# Fitting a helical minibinder to a glycine-rich DUF3060 surface

A methionine projected from a loop at one edge of this site, a long, flexible side chain on a surface otherwise rich in glycine. The target was a DUF3060 domain-containing protein from a Deltaproteobacteria bacterium, and the binder was a 75-residue helical miniprotein. All structures and binding outcomes here came from computation, with nothing measured.

Target sequence: MRKLVIGCALALTPALASADKTFTGTKEGAWDCAKEPTVHIMRGDGSYTFKGACKTISIQGGENKLTIESVDMLSITGGNNVVNVGTVDAIKIIGAGNQVTWKKAKSGDRPKTSAIGADNRFDQAK

Starting binder: GITIKELVKKFNKVLDKLPGNIQLRQHFTEQLSKILEKNKEEVSKEEVLEEFKELLKKKGYPEEYEIFKEIMEED

The binder's first helix lay across target Gly62, Gly78, Gly79, Gly95 and Ala96, with a salt bridge from binder Lys5 to target Asp119. Its second helix ran past that methionine, Met42, and on over target Gln60, Thr77, Ile94 and Ile116. Each variant was built on the current lead, initially the starting binder, and compared with it.

## 1. Val8Ser and Glu37Asp

Binder Val8, in helix 1, rested on target Gly78, Gly95 and Ala96, while Glu37, in helix 2, leaned on target Ile116. Under these edits, predicted binding was about the same, and neither was kept. Ser8 gave up Gly78 but hydrogen-bonded to the Ala96 backbone, perhaps an even trade. The shorter Asp37 only grazed Ile116.

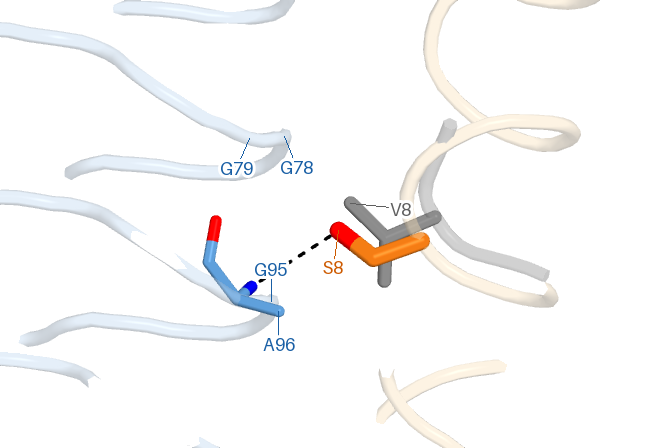
Val8Ser near target Gly78, Gly95 and Ala96, with the old side chain gray, the new one orange and target residues blue. Only one of the repeated predictions is pictured each time, with dashes for its possible hydrogen bonds; only those that persist from model to model count as bonds in the text.

## 2. Glu37Trp

This edit replaced the binder glutamate against target Ile116 with a large aromatic. For modelled binding, it was inconsequential and was dropped. The tryptophan hardly reached Ile116, suggesting that the original contact contributed little.

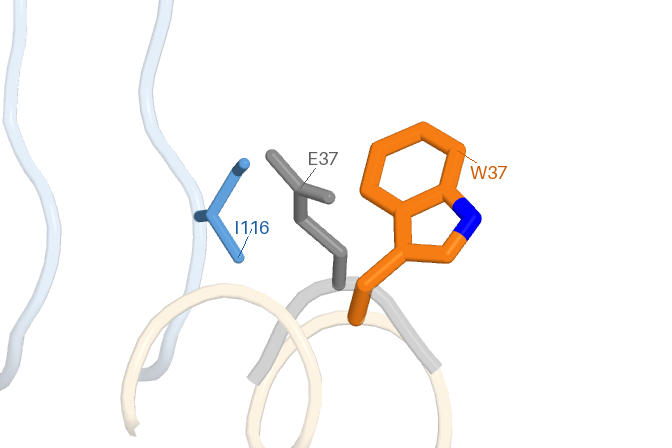
Glu37Trp beside target Ile116.

## 3. Val8Met

Methionine lengthened the binder side chain over target Gly78, Gly95 and Ala96. The variant's predicted binding was essentially unchanged, so the lead stood. Met8 covered the same residues, apparently finding nothing more to grip, and the salt bridge from binder Lys5 to target Asp119 vanished at no evident net cost.

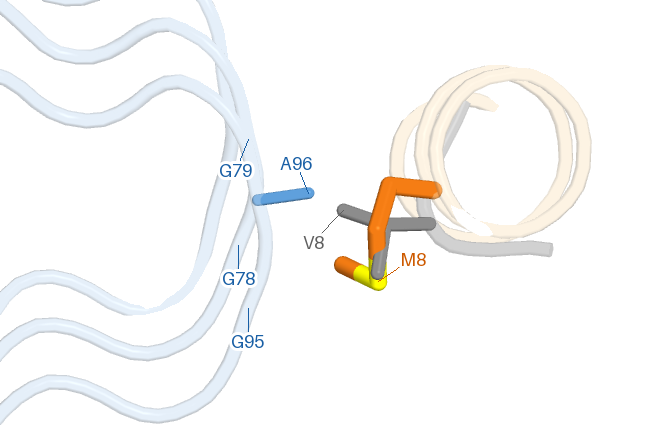
Val8Met over target Gly78, Gly95 and Ala96.

## 4. Asn12Asp

Binder Asn12, in helix 1, touched target Gly62 and hydrogen-bonded to the Gly79 backbone. The computed change in binding for Asn12Asp was an increase, making this the current lead. Aspartate kept both contacts and added Gly78, while binder Ile22 gained target His40. Glycines leave their backbone amides accessible, and a carboxylate may accept hydrogen bonds there better than a neutral side chain.

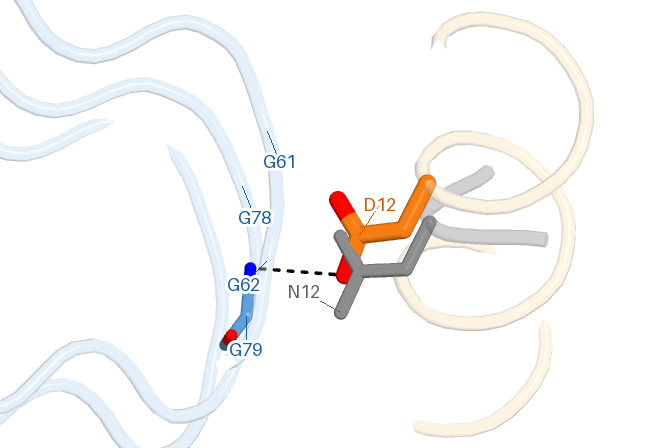
Asn12Asp among target Gly61, Gly62, Gly78 and Gly79.

## 5. Ser33Ala

Binder Ser33, in helix 2, sat against target Ile94. With alanine in its place, predicted binding appeared unaffected, and the edit was set aside. Ala33 met the same isoleucine, so the hydroxyl was probably dispensable.

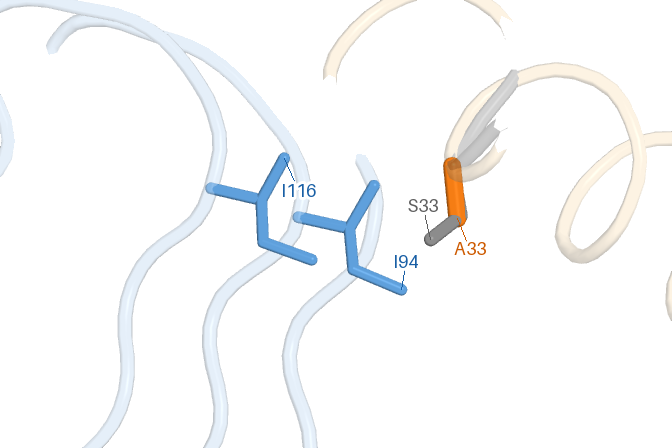
Ser33Ala near target Ile94 and Ile116.

## 6. Ile4Gln and Arg25Asp

Binder Ile4, in helix 1, brushed target Gly117 and Ala118. Arg25, in helix 2, lay on target Met42 and hydrogen-bonded to the backbones of Met42 and Gln60. For this pair, the model expected binding to fall sharply, and it was discarded. No reliable pose emerged. A short acid could not donate arginine's hydrogen bonds, and glutamine made position 4 polar, but either edit could have been responsible.

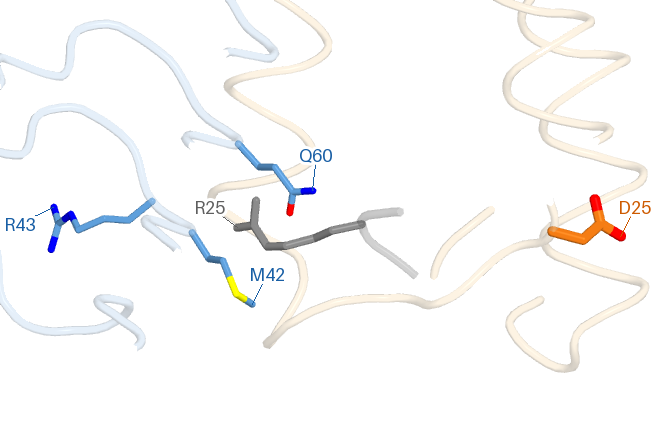
Arg25Asp near target Met42, Arg43 and Gln60, with the variant laid onto the earlier pose.

## 7. Leu15Phe

Binder Leu15, in helix 1, contacted only target Gln60. Under Leu15Phe, predicted binding was far better, and this became the current lead. The ring spread across Gln60, Gly61 and Thr77, probably because a flat face suits the shallow surface beside a glycine.

Nearby hydrogen bonds rearranged as well. Binder Asp12 gained one to the target Gly62 backbone, and binder Thr29 gained one to Gln60. Binder Arg25 lost its bonds to the target backbone and instead engaged Gln60 through its own backbone.

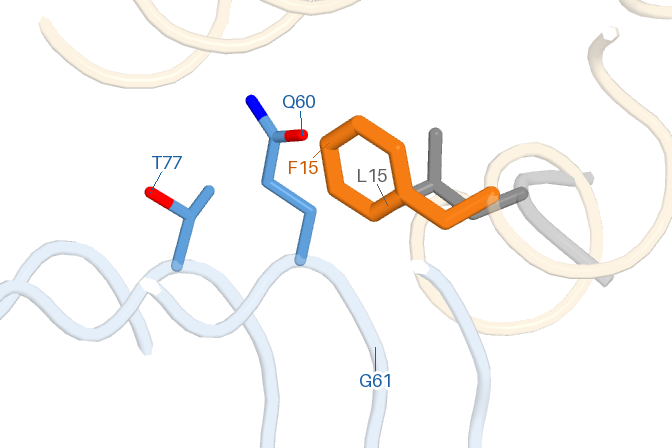
Leu15Phe against target Gln60, Gly61 and Thr77.

## 8. Phe15Met

Methionine replaced the binder ring covering target Gln60, Gly61 and Thr77. For modelled binding, this was very harmful, so phenylalanine stayed. Met15 retained only Gln60. Binder Phe11 picked up target Thr77 and Gly78, but binder Leu36 lost Ile116 and Gly117. A greasy, flexible chain was apparently no substitute for a broad ring.

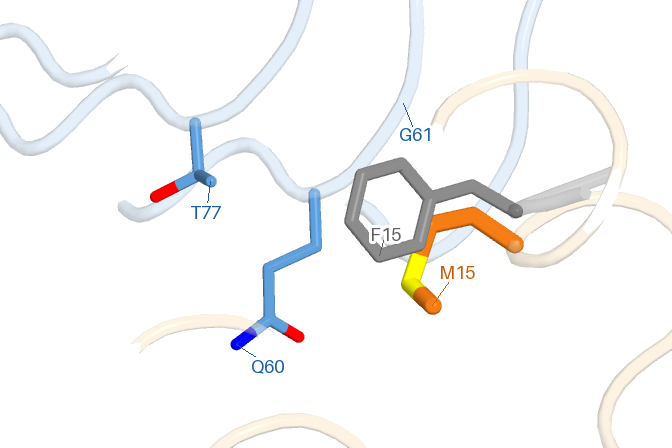
Phe15Met beside target Gln60, Gly61 and Thr77.

## 9. Phe15Asn

Here the same ring over target Gln60, Gly61 and Thr77 gave way to a small amide. The variant's predicted binding was badly impaired, and it was rejected. Asn15 only skimmed Gln60 and Gly61, and binder Asp12 lost its bond to Gly62. Like leucine and methionine, asparagine seemed unable to span the patch.

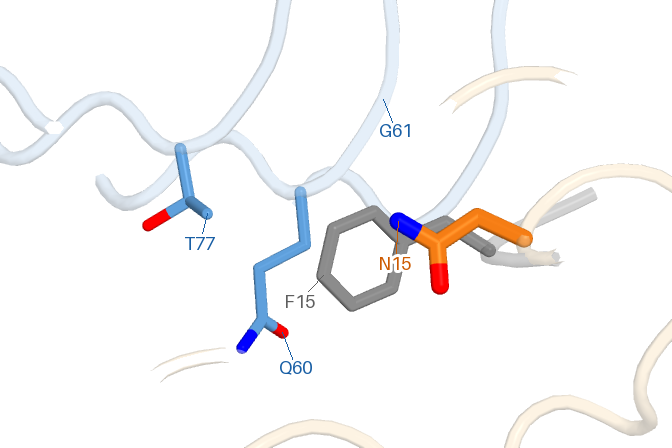
Phe15Asn near target Gln60, Gly61 and Thr77.

## 10. Gly20Pro and Ser33Ala

Binder Gly20, in the loop between the first two helices, grazed target Met42, and Ser33 rested on target Ile94. The computed change in binding was an increase, and both edits entered the current lead. Pro20 lightly touched Thr24 and Met42, while Ala33 stayed on Ile94, so contacts explained little. Alanine alone had been neutral on an earlier lead, which hints at loop stiffening by proline, though proline was never tested alone.

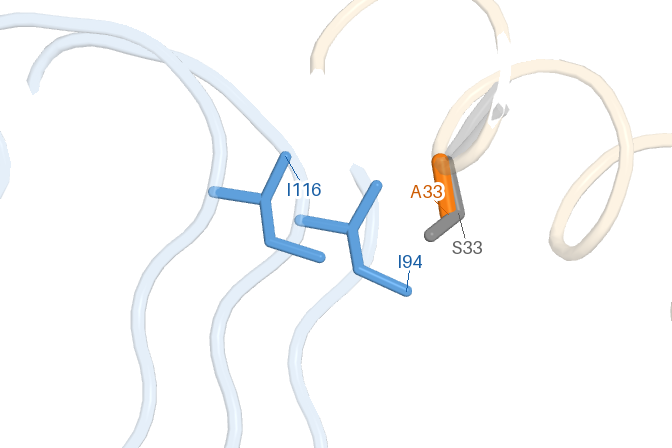
Ser33Ala beside target Ile94 and Ile116.

## 11. Arg25His and Gln26Asp

In helix 2, binder Arg25 lay against target Met42 and Gln60, and Gln26 just reached Gln60. With both edits present, predicted binding appeared unaffected, and neither was retained. His25 preserved the packing and the bond from its own backbone to Gln60, while Asp26 added a hydrogen bond to that glutamine. Arginine itself therefore seemed unnecessary in this setting.

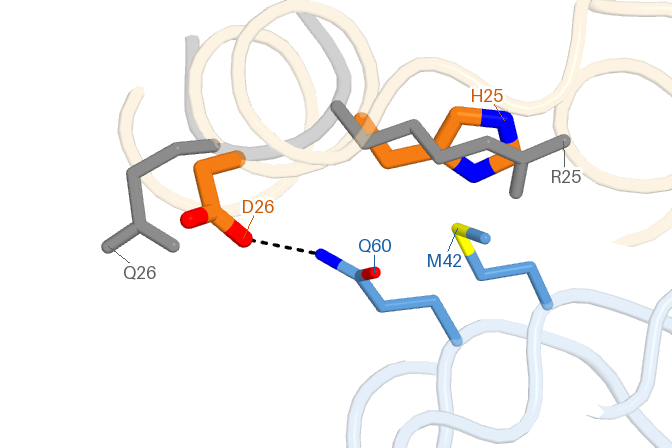
Arg25His and Gln26Asp near target Met42 and Gln60.

## 12. Ile22Leu and Lys58Glu

Binder Ile22, in helix 2, nestled against target His40 and Met42, whereas Lys58, in helix 3, had no lasting target contact. The model expected binding to hold under these edits, and the lead stood. Leucine, similar in size and greasiness, kept both partners, and Glu58 stayed clear of the target. Binder Arg25 lost its backbone bond to Gln60.

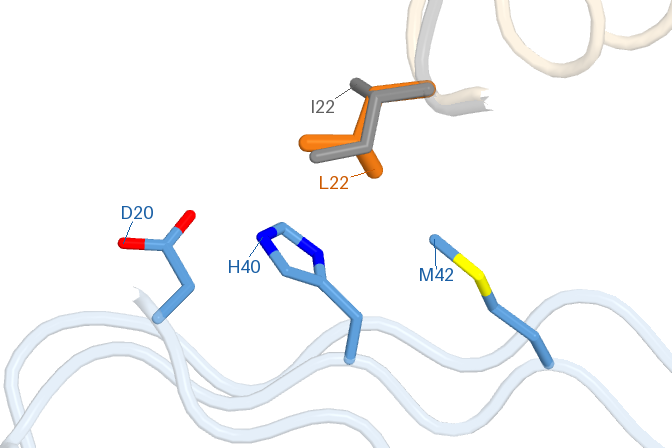
Ile22Leu near target Asp20, His40 and Met42.

## 13. Ile22Leu and Gln26Asn

Leucine again replaced the binder isoleucine on target His40 and Met42, this time alongside a shortening of Gln26, which brushed Gln60. Under this pair, predicted binding was about the same, so neither edit was kept. Leu22 held its contacts and Asn26 hydrogen-bonded to Gln60, but binder Arg25 stopped packing there. Again, an extra bond to this glutamine brought no evident net gain.

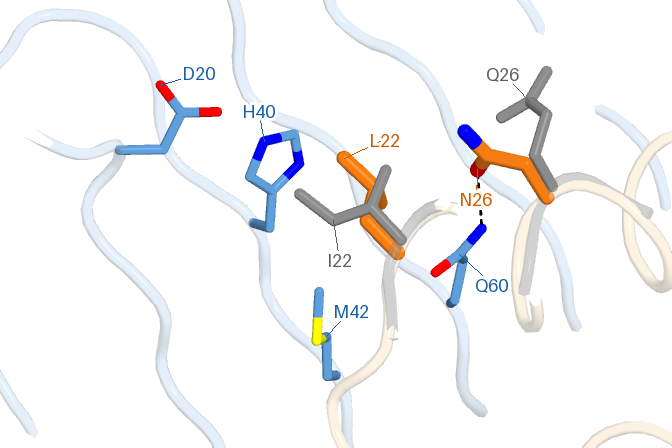
Ile22Leu and Gln26Asn near target His40, Met42 and Gln60.

## 14. Leu7Phe

Binder Leu7, in helix 1, made no persistent contact with the target. For modelled binding, Leu7Phe was inconsequential and was left behind. The ring also stayed off the interface, probably explaining the small effect, although binder Asp12 and Arg25 each lost a hydrogen bond and Leu36 gained target Gly95.

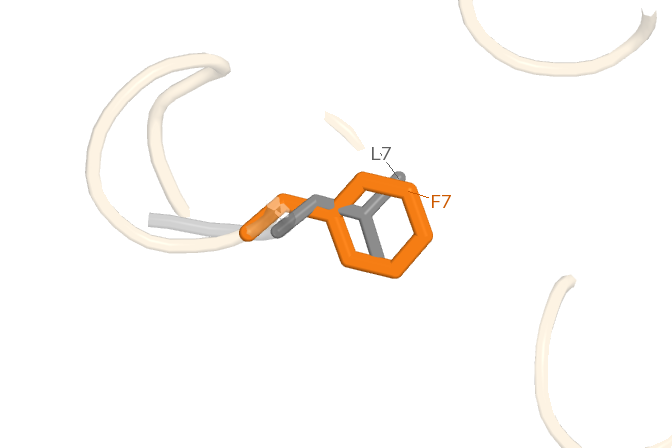
Leu7Phe, with no target residue close enough to draw.

## 15. Ile4Tyr and Glu37Trp

Binder Ile4 by now rested on target Gly117 and Ala118, and Glu37 on Ile116. This variant's predicted binding was severely impaired, and it was discarded. The binder adopted a different pose, with Tyr4 on Gly62, Glu63 and Gly79, and Trp37 on Gly95, Ala96, Gly117 and Ala118. Tryptophan alone had been tolerated in the starting binder, so the tyrosine, or the combined bulk, may have disfavored the original fit.

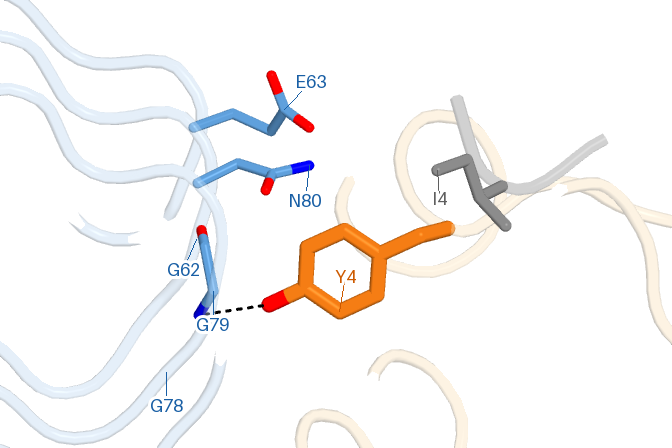
Ile4Tyr near target Gly62, Glu63 and Gly79, with the old binder laid onto the new pose.

## 16. Leu36Lys and Glu37Gln

Binder Leu36, in helix 2, covered target Ile94, Ile116 and Gly117, next to Glu37 on Ile116. The computed change in binding was a large decrease, and the pair was rejected. The model could not place the binder with confidence. Position 37 had tolerated other single changes or modest pairings, so a charge forced against two isoleucines at position 36 was the likelier cause, though it was not isolated.

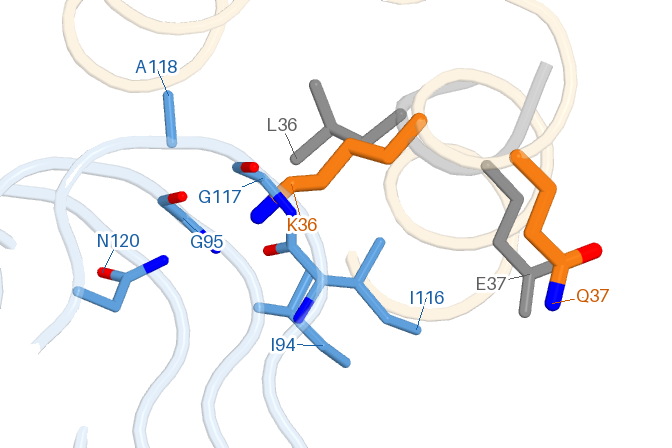
Leu36Lys and Glu37Gln near target Ile94, Ile116 and Gly117, with the variant laid onto the earlier pose.

## 17. Val8Ile

This edit added one carbon to the binder valine over target Gly78, Gly95 and Ala96. With it, predicted binding appeared unaffected, so valine stayed. Ile8 touched the same residues, while binder Leu36 lost Ile94 and Gly117. As with methionine, extra bulk apparently found no pocket to fill.

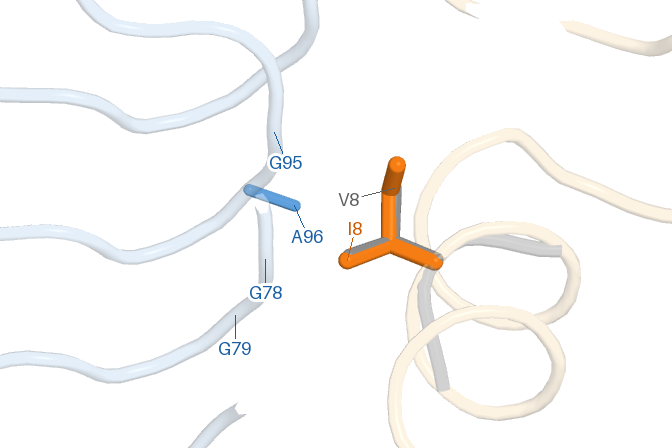
Val8Ile over target Gly78, Gly95 and Ala96.

## 18. Ala33Pro

Binder Ala33 sat within helix 2, against target Ile94. For Ala33Pro, the model expected binding to fall steeply, and alanine was retained. Pro33 still met Ile94, but along the helix Ile22 lost target His40, Arg25 its bond to Gln60, and Leu36 its contact with Ile94. Proline lacks the amide hydrogen a helix needs and probably distorted this one.

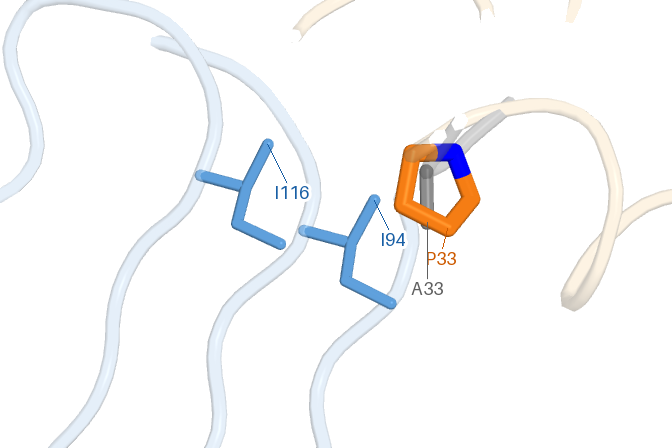
Ala33Pro near target Ile94 and Ile116.

## 19. Ala33Arg

Arginine replaced the same binder alanine on target Ile94. Under this edit, predicted binding was about the same, and the lead stood. Arg33 reached both Ile94 and Ile116, presumably using its aliphatic stem while leaving the helix intact.

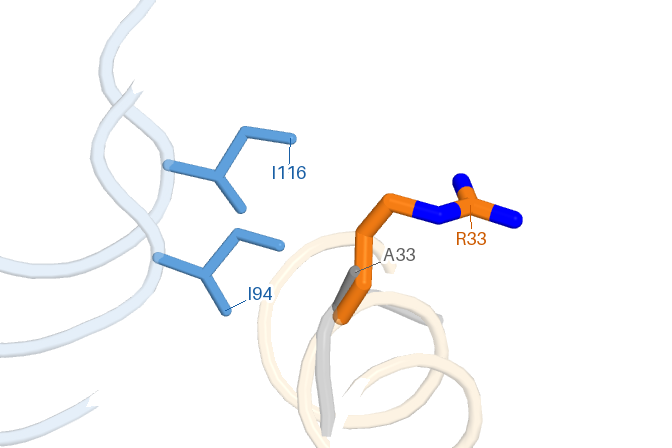
Ala33Arg against target Ile94 and Ile116.

## What the target wants from a binder

The best design came from variant 10 and carried Asn12Asp, Leu15Phe, Gly20Pro and Ser33Ala. Its predicted binding was far better than that of the starting binder, with a confidently modelled interface.

Final binder: GITIKELVKKFDKVFDKLPPNIQLRQHFTEQLAKILEKNKEEVSKEEVLEEFKELLKKKGYPEEYEIFKEIMEED

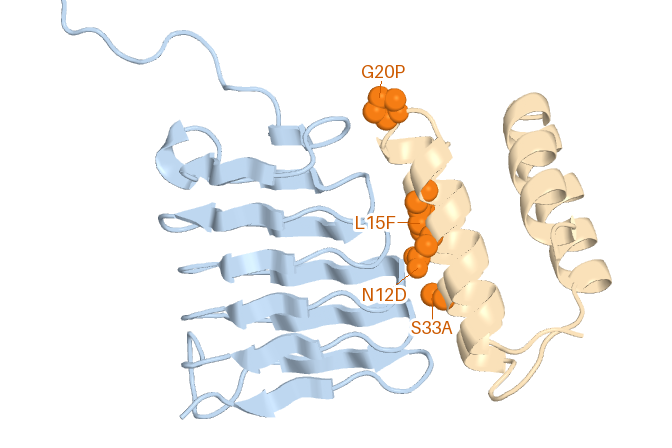
The final complex, with the target pale blue, the binder pale orange and side chains changed from the start as orange spheres.

The predictions most clearly favored phenylalanine at binder position 15, spanning target Gln60, Gly61 and Thr77, and aspartate at 12, bonded to the backbones of target Gly62 and Gly79. Proline at 20 was favored in company with alanine at 33. Less directly, they supported leucine at 36 on target Ile94 and Ile116, an aliphatic residue at 22 on His40 and Met42, and arginine or histidine at 25. Binder positions 8, 26, 33 and 37 accepted varied side chains without predicted gain on their own evidence.

The predictions argued against giving up the ring at 15 or putting proline at 33, inside helix 2. On the weaker evidence of paired edits, they also disfavored lysine at 36, aspartate at 25, and glutamine or tyrosine in place of isoleucine at 4.